# Minibinder interface with a Bacteroidota DinB superfamily protein

Target, a DinB superfamily protein from Bacteroidota: MPLNRTETQILRKHLIESLSGEKAHITFERVVADFPLNAINKKVAGIPHSPWDLVEHMRLAQRDIIDFIQNPNYREMKWPDDYWPNAETDTKTWNESIEGFMADRNALIRLIEDNSINLFAPIAHVPDYTIFREIIIMANHHSYHTGQLLYLKRVFKS

Starting minibinder: RTVDEDRIARMREIQEEVREVLGDNSPDLVDEIELMIEADNLGYMLALAERKLARVQYRAAQAQ

Predicted structure:
């Protein structure tokens, strides 16, 4: 049976909550708050990504999903080079990446809040690829990399 | 037999489907998927490869 209006509203609420993960873990914005700026380009032995690599990767991956959802002329990004930064960053670009990630996450939230959008519709004529599916993947991706970022923050603040 | 072996097997099937759809234009995407098979996060790589195949198939159908 299809979801009724109340069930759909509950689903949308929990999808929005999953993008921040705040019911289950520390949020991205809390992790990046007061991040040690002298460490944003540093790597820990055995860990191939700096805090900068992770923040920018999170922004690029989210941008990719939004483009996939919204752009009928979507062109696939190329793995791996389009999914990761190719150089170290400065504080200005670090902050811009964070702001871009947050702005794009807010755009996803607005998309989920728009009741005229069918979350179960296929994206870009790709069968079995629904907006709902992509939001779940992006929420998991946010949580996964936020956890990695938190551990780097703790290492570098110690 | 492992979940990761099944994922790699599916990604190799996707390479063959790409060859069938794109013919002489397939090497770039086939080579990209070969790099994706080497990644640690094979579940994510497989999802990405399936998206790429579906888009290639869609564009080929539109071109007729």
């Amino acid at each position: 049976m299809p979801l009724n209006r109340t069930e759909t509203q509950i689903l949308r609420k929990h999808l929005i909550e999953s993008l921040s993960g705040e019911k289950a873990h520390i949020t991205f914005e809390r992790v990046v708050a007061d991040f040690p700026l002298n460490a944003i380009n540093k790597k820990v032995a055995g860990i191939p990504h700096s805090p900068w690599d992770l923040v920018e990767h999170m922004r690029l991956a989210q941008r990719d999903i939004i483009d996939f959802i919204q752009n009928p002329n979507y062109r696939e990004m190329k793995w791996p080079d389009d999914y990761w930064p190719n150089a170290e960053t400065d504080t200005k670009t670090w902050n811009e990446s964070i702001e871009g990630f947050m702005a794009d996450r807010n755009a996803l939230i607005r998309l989920i809040e728009d009741n005229s959008i069918n979350l179960f519709a296929p994206i870009a004529h790709v069968p079995d690829y629904t907006i709902f599916r992509e939001i779940i993947i992006m929420a998991n991706h946010h949580s996964y990399h936020t956890g990695q970022l938190l551990y780097l923050k703790r290492v570098f603040k110690s | 037999r492992t979940v990761d072996e099944d994922r790699i097997a599916r990604m190799r099937e996707i390479q063959e489907e790409v060859r069938e759809v794109l013919g002489d234009n397939s090497p770039d995407l086939v080579d990209e998927i070969e790099l994706m098979i080497e990644a640690d996060n094979l579940g994510y790589m497989l999802a990405l490869a399936e998206r790429k195949l579906a888009r290639v198939q869609y564009r080929a159908a539109q071109a007729q």

All structures and effects here are computed, with each effect drawn from a comparison of predicted interfaces rather than from measurement.

## Helix 2 and the ends of helix 3

The first variant is E32N/E50H. In the template, the binder's E32 lies against target K78 and W79 and hydrogen-bonds to the W79 backbone, while E50 grazes target Y129. The pair is predicted to diminish binding. H50 gains hydrogen bonds to Y129, but the shorter N32 keeps the backbone bond without packing on W79. The binder's R51 also loses its hydrogen bond to target Y74, and R55 its salt bridge to target E76. These losses may outweigh the gain.

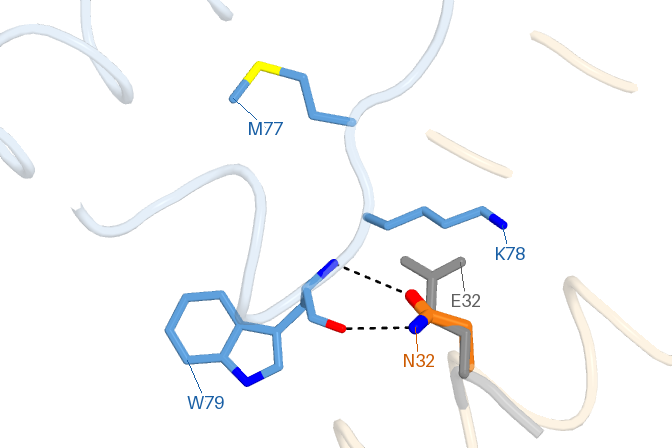
E32N beside target M77, K78 and W79, with the old side chain gray, the new one orange and target residues blue. Throughout, dashed lines are the polar contacts of just the one model drawn; some don't hold up in repeat predictions, and the text doesn't count them.

A39K/Y44E/Y58M replaces an alanine that brushes target W79, a tyrosine loosely touching target A61, W79 and Y83, and a tyrosine resting on target H125. Predicted binding diminishes sharply. The variant has no reliable placement, so its contacts offer no explanation, though a charged E44 may suit its largely aromatic surroundings poorly.

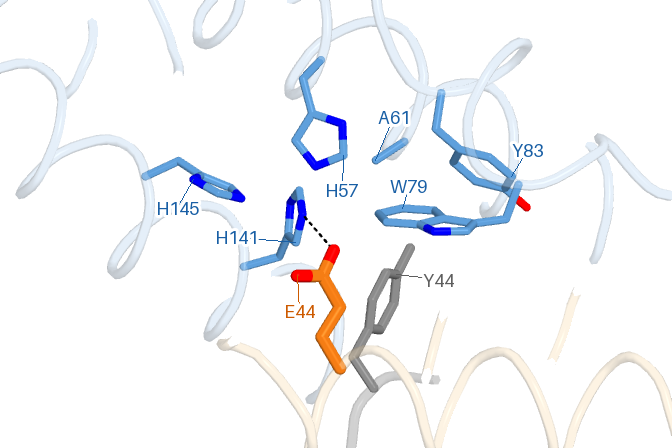
Y44E with target H57, A61, W79, Y83, H141 and H145.

## The middle of helix 3 and its neighbors

M45K/R51K/R55I changes a methionine on target W79 and two well-connected arginines. R51 forms salt bridges with target D64 and E134 and lies against F68, Y74 and Y129. R55 pairs with target E76, packs on A124 and V126, and hydrogen-bonds to the Y74 and A124 backbones. The variant is expected to diminish binding. K45 still reaches W79, but K51 gives up D64 and Y74, and I55 offers only packing. The missing polar contacts are a plausible cause.

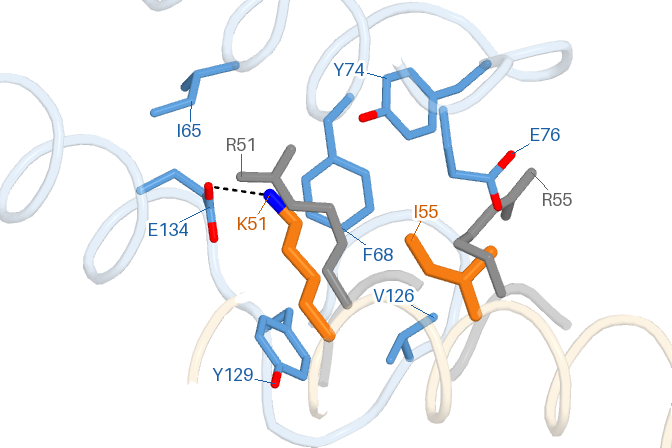
R51K and R55I among target I65, F68, Y74, E76, V126, Y129 and E134.

E50L/R51E/R55L replaces the same arginines, along with the glutamate at the edge of target Y129. The prediction is greatly diminished binding, with no dependable pose. Repulsion is a reasonable guess, since E51 would face the target's acidic D64 and E134, and L55 could not pair with E76.

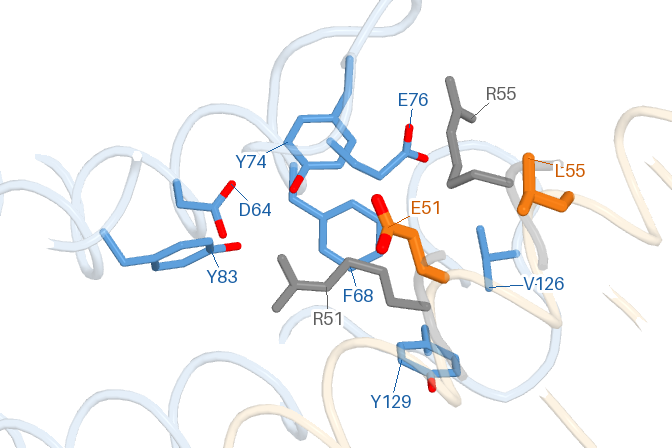
R51E and R55L, laid onto the template's pose, with target D64, F68, Y74, E76, Y83, V126 and Y129.

M45I/R55A alters the contact with target W79 and trims the arginine spanning target E76 and V126. Modelled binding diminishes. I45 stays on W79, whereas A55 touches only target Y74. An alanine probably cannot replace the arginine's reach or charge.

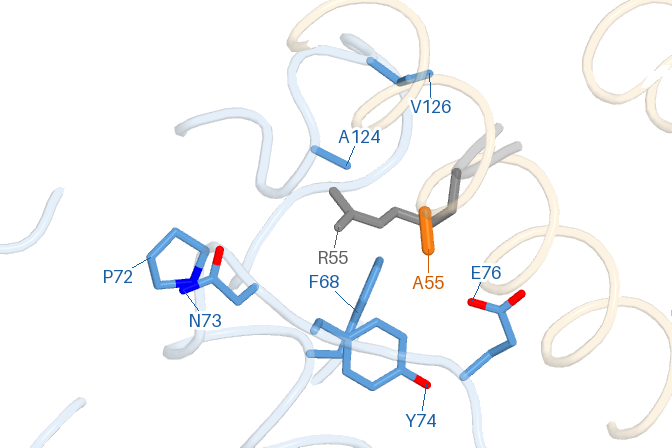
R55A with target F68, Y74, E76, A124 and V126.

In M36I/R55I, that arginine changes together with another methionine that rests on target W79. This combination is predicted to diminish binding. I36 retains W79, and I55 fits against target F68, Y74, E76 and V126 without a salt bridge or hydrogen bonds. Packing alone appears insufficient at 55, although the second mutation may contribute.

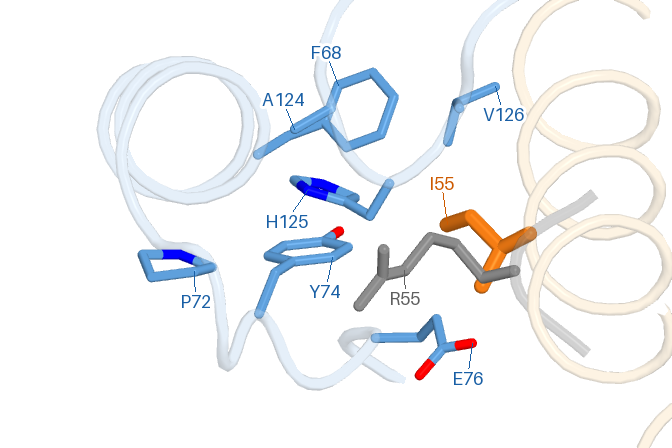
R55I with target F68, Y74, E76, A124, H125 and V126.

R55K/R59Q changes both arginines that pair with target E76, of which R59 also sits near the like-charged target R75. The computed result is diminished binding. K55 preserves the salt bridge and the bond to the target Y74 backbone but leaves A124 and V126, while Q59 makes no lasting contact. The cost could come from lysine's narrower tip, the lost charge at 59, or both.

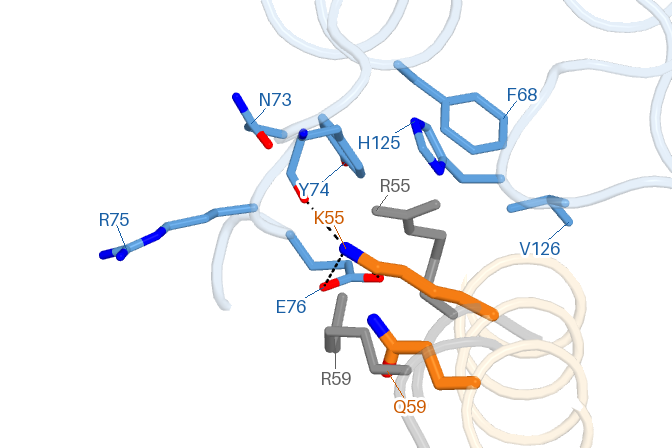
R55K and R59Q near target Y74, R75, E76 and V126.

D6E/M45L combines a helix 1 position that has no steady target contact with the methionine on target W79. Predicted binding is essentially unchanged, and the template stays. E6 remains uninvolved and L45 packs on W79, suggesting that a similar aliphatic side chain can do the methionine's job.

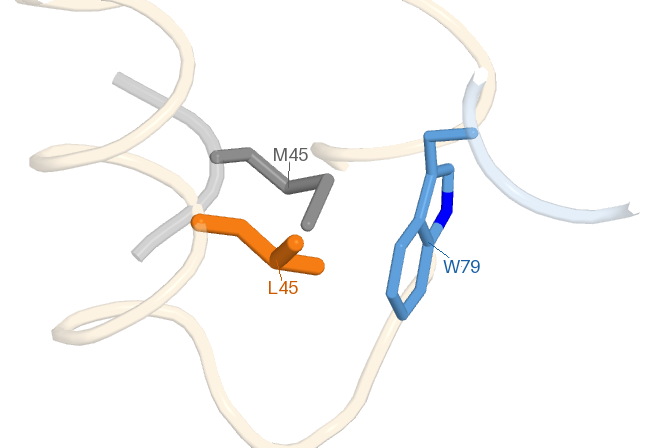
M45L against target W79.

R51H/R59K replaces the arginine bridging target D64 and E134 and the one between target R75 and E76. It is predicted to boost binding greatly and becomes the template. H51 gives up the salt bridges but packs on target F68, Y129 and E134, with hydrogen bonds to R133 and E134. K59 keeps the E76 bridge without the close approach to R75. The binder's N41, A47 and A54 also settle onto target Y144, I137 and Y129, respectively. A compact polar ring may let the helix seat better, and reduced repulsion may help, but neither mutation is tested alone.

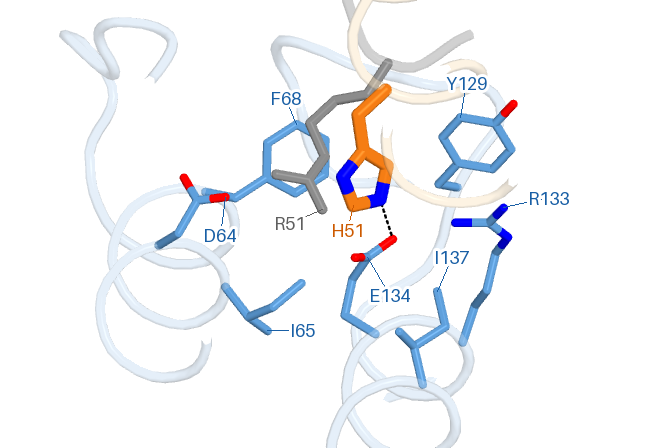
R51H among target D64, F68, Y129, R133, E134 and I137.

## The loop and the contact face of helix 3

A39D/Y44F/Y58F changes the alanine skimming target W79, a tyrosine now on target I137 and H141, and the tyrosine on target H125. The trio is expected to boost binding, and all three mutations enter the template. D39 packs on W79, F44 adds target A61, and F58 adds target P127. Removing the hydroxyls plausibly lets both rings sit closer to these nonpolar residues, though the credit cannot be divided.

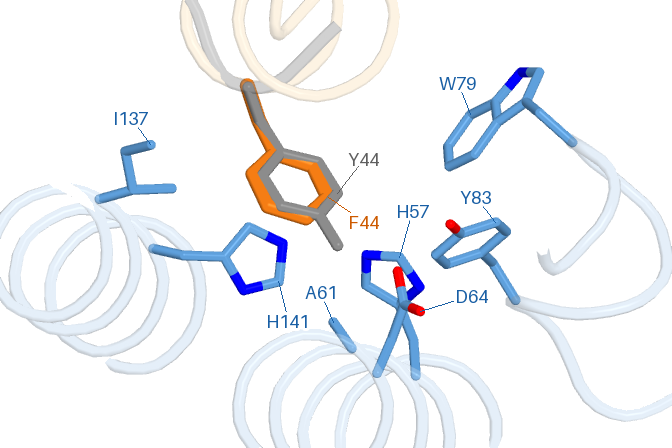
Y44F with target A61, W79, Y83, I137 and H141.

L48F/E50R replaces a leucine on target W79 and Y83 and a glutamate that now packs on target Y129 and pairs with R133. Together they diminish predicted binding. F48 only brushes target I65, R50 loses the salt bridge, and the binder's F44 shifts off target A61 and I137. Extra bulk and a positive charge facing R133 may both displace the helix.

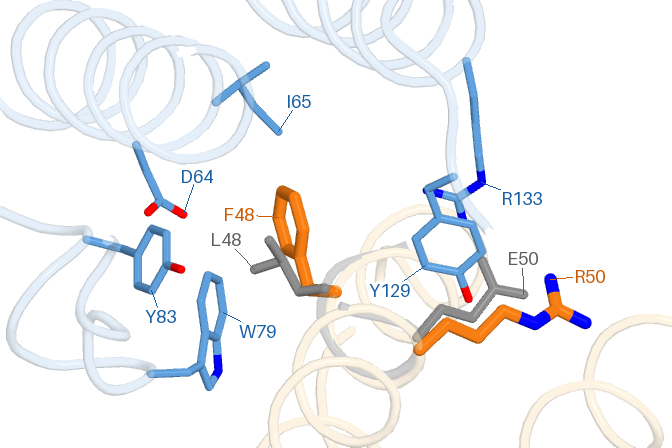
E50R and L48F with target I65, W79, Y83, Y129 and R133.

L48F/H51W/A54K enlarges that leucine, the histidine bonded to target R133 and E134, and an alanine on target V126 and Y129. Binding is predicted to diminish. F48 holds W79 and Y83 this time, and K54 gains a salt bridge with target D128. However, W51 lies against target F68, Y74, E76 and Y129 without the histidine's hydrogen bonds, and several outlying contacts disappear. The larger residues may prevent close seating.

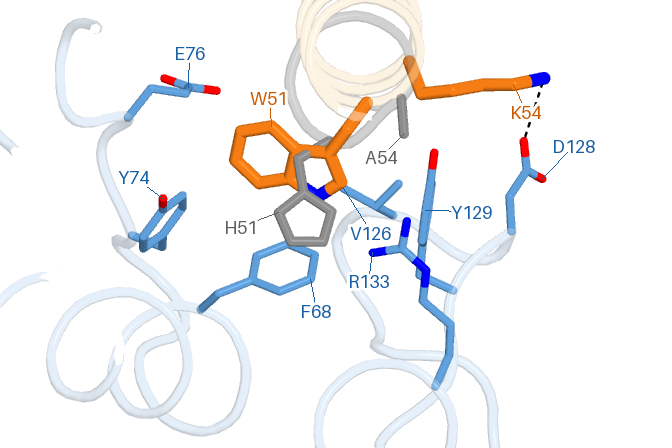
H51W and A54K with target F68, Y74, E76, D128, Y129 and R133.

E32P/L48F changes two residues on target W79, the glutamate bonded to its backbone and the leucine shared with target Y83. Expected binding diminishes steeply, and no credible pose emerges. Proline cannot make that side-chain bond and may distort helix 2, which could explain a larger drop than in the other L48F variants.

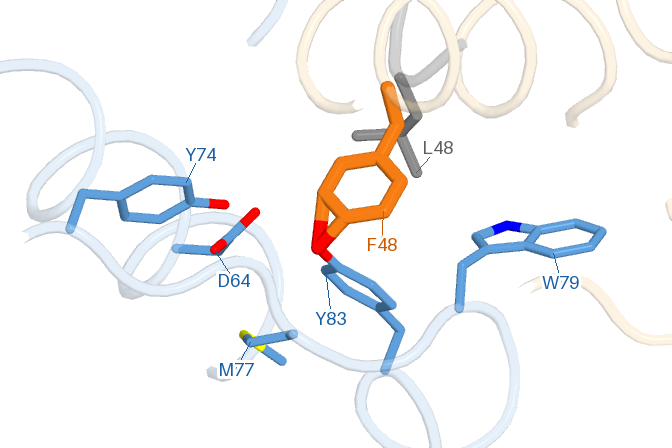
L48F with target D64, Y74, M77, W79 and Y83.

A47L/A54V/K59R replaces the alanine on target I137, the alanine on target V126 and Y129, and the lysine paired with target E76. These mutations are modelled to diminish binding. L47 keeps I137, V54 touches target F68, A124 and Y129, and R59 keeps E76. Yet the binder's H51 loses its bond to target R133, and R55 its bridge to E76. Bulk at the alanine sites may shift the helix, though the returning arginine could also matter.

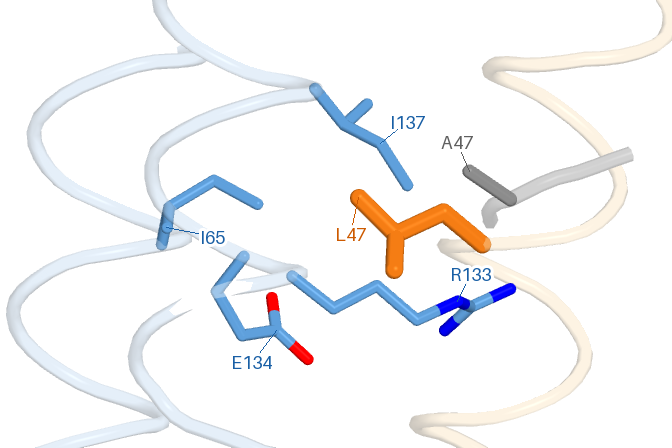
A47L with target I65, R133, E134 and I137.

D6K/L35K puts lysines at a position with no steady contact and at a leucine just reaching target W79 and P80. No appreciable change in binding is predicted, so the template is retained. Each lysine touches as little as its predecessor, which suggests both sites are peripheral.

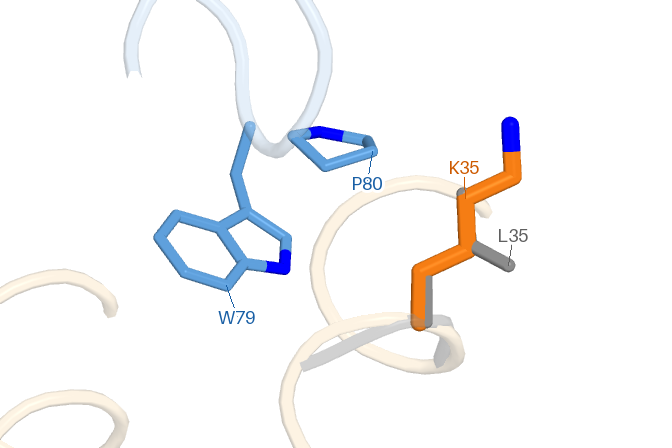
L35K beside target W79 and P80.

F44N/R55T replaces the ring on target A61, I137 and H141 and the arginine now spread across target F68, Y74, E76, H125 and V126. Computed binding is much diminished. N44 merely grazes H141, T55 only packs on E76, and the binder's A47 leaves I137. Both new side chains seem too short to fill their sites.

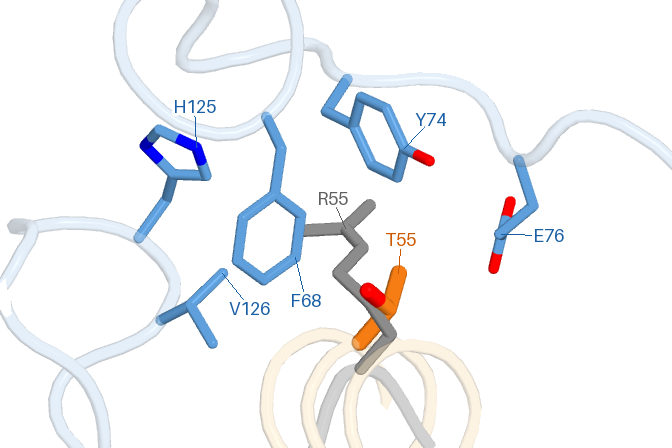
R55T with target F68, Y74, E76, H125 and V126.

## Around target W79

M45F/K52F/F58W changes the methionine on target W79, a lysine hydrogen-bonded to the target M77 backbone, and the ring on target H125 and P127. The variant is predicted to diminish binding severely. Its placement is too uncertain to show why, but F52 cannot donate the lysine's hydrogen bond, and the larger rings may crowd the interface.

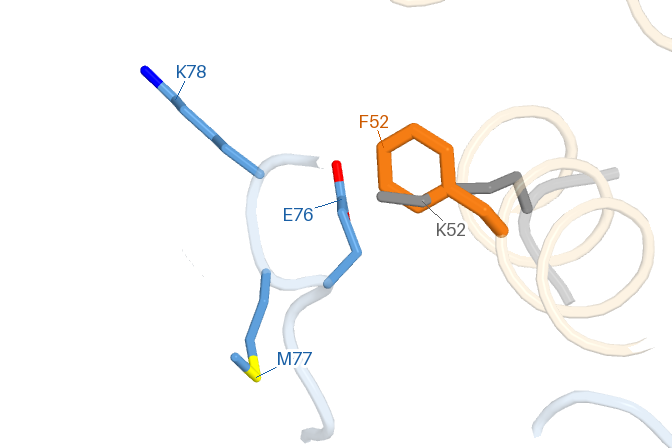
K52F near target E76, M77 and K78.

E32A/L35E/E50A replaces the glutamate on target K78 and W79, the leucine near target P80, and the glutamate paired with target R133. Here predicted binding diminishes drastically, with no trustworthy pose. Since position 35 tolerates lysine, losing the glutamates' polar contacts is a likely cause, although an acid at 35 may behave differently.

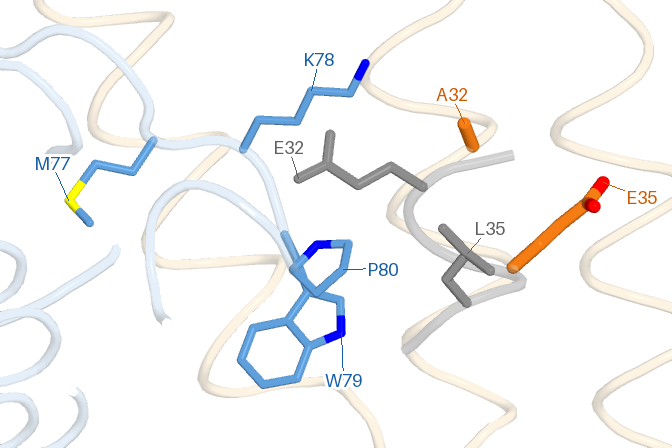
E32A and L35E, laid onto the template's pose, with target M77, K78, W79 and P80.

D40N/M45W/E50Q alters a loop aspartate skimming target Y144, the methionine on target W79, and the acidic partner of target R133. The combination is expected to diminish binding strongly. Neither N40 nor W45 holds a steady contact, and Q50 hydrogen-bonds to target Y129 and R133 without a salt bridge. Tryptophan may be too large for position 45, compounding the loss of charge at 50.

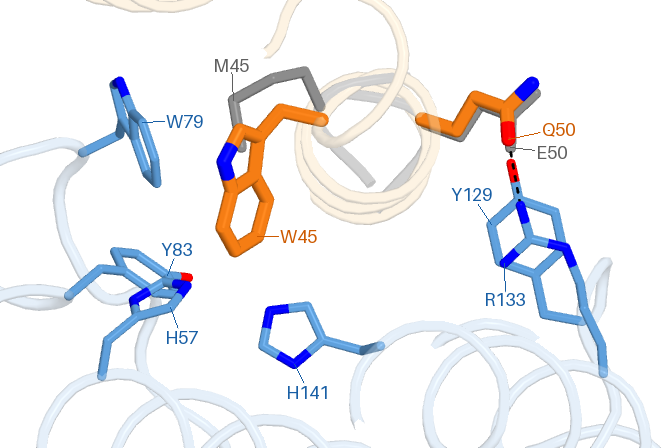
E50Q and M45W with target W79, Y83, Y129, R133 and H141.

## The whole interface

The best design overall carries A39D/Y44F/R51H/Y58F/R59K. It has a confidently modelled interface and is predicted to bind far better than the start.

Final sequence: RTVDEDRIARMREIQEEVREVLGDNSPDLVDEIELMIEDDNLGFMLALAEHKLARVQFKAAQAQ

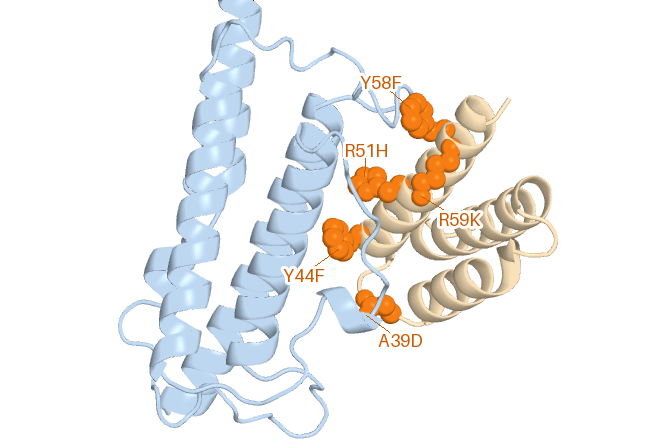
The final complex, with the target pale blue, the binder pale orange and side chains that differ from the start as orange spheres.

Because the mutations come in groups, preferences at single positions are inferences. The predictions favor a binder that surrounds target W79 with aliphatic side chains at 36, 45 and 48, supported by E32 and D39, with K52 bonding to the target M77 backbone. They favor phenylalanine at 44 against target A61, I137 and H141, and at 58 against target H125 and P127. In the center, the favored arrangement is H51 bonded to target R133 and E134, E50 paired with R133, and small residues at 47 and 54. Target E76 is best met by arginine at 55 and lysine at 59.

Binder positions 6 and 35 appear tolerant of the lysines tried there. The predictions disfavor aromatic bulk at 45, 48 and 52, short polar residues at 44, an acid or tryptophan at 51, and replacement of E32, E50 or R55.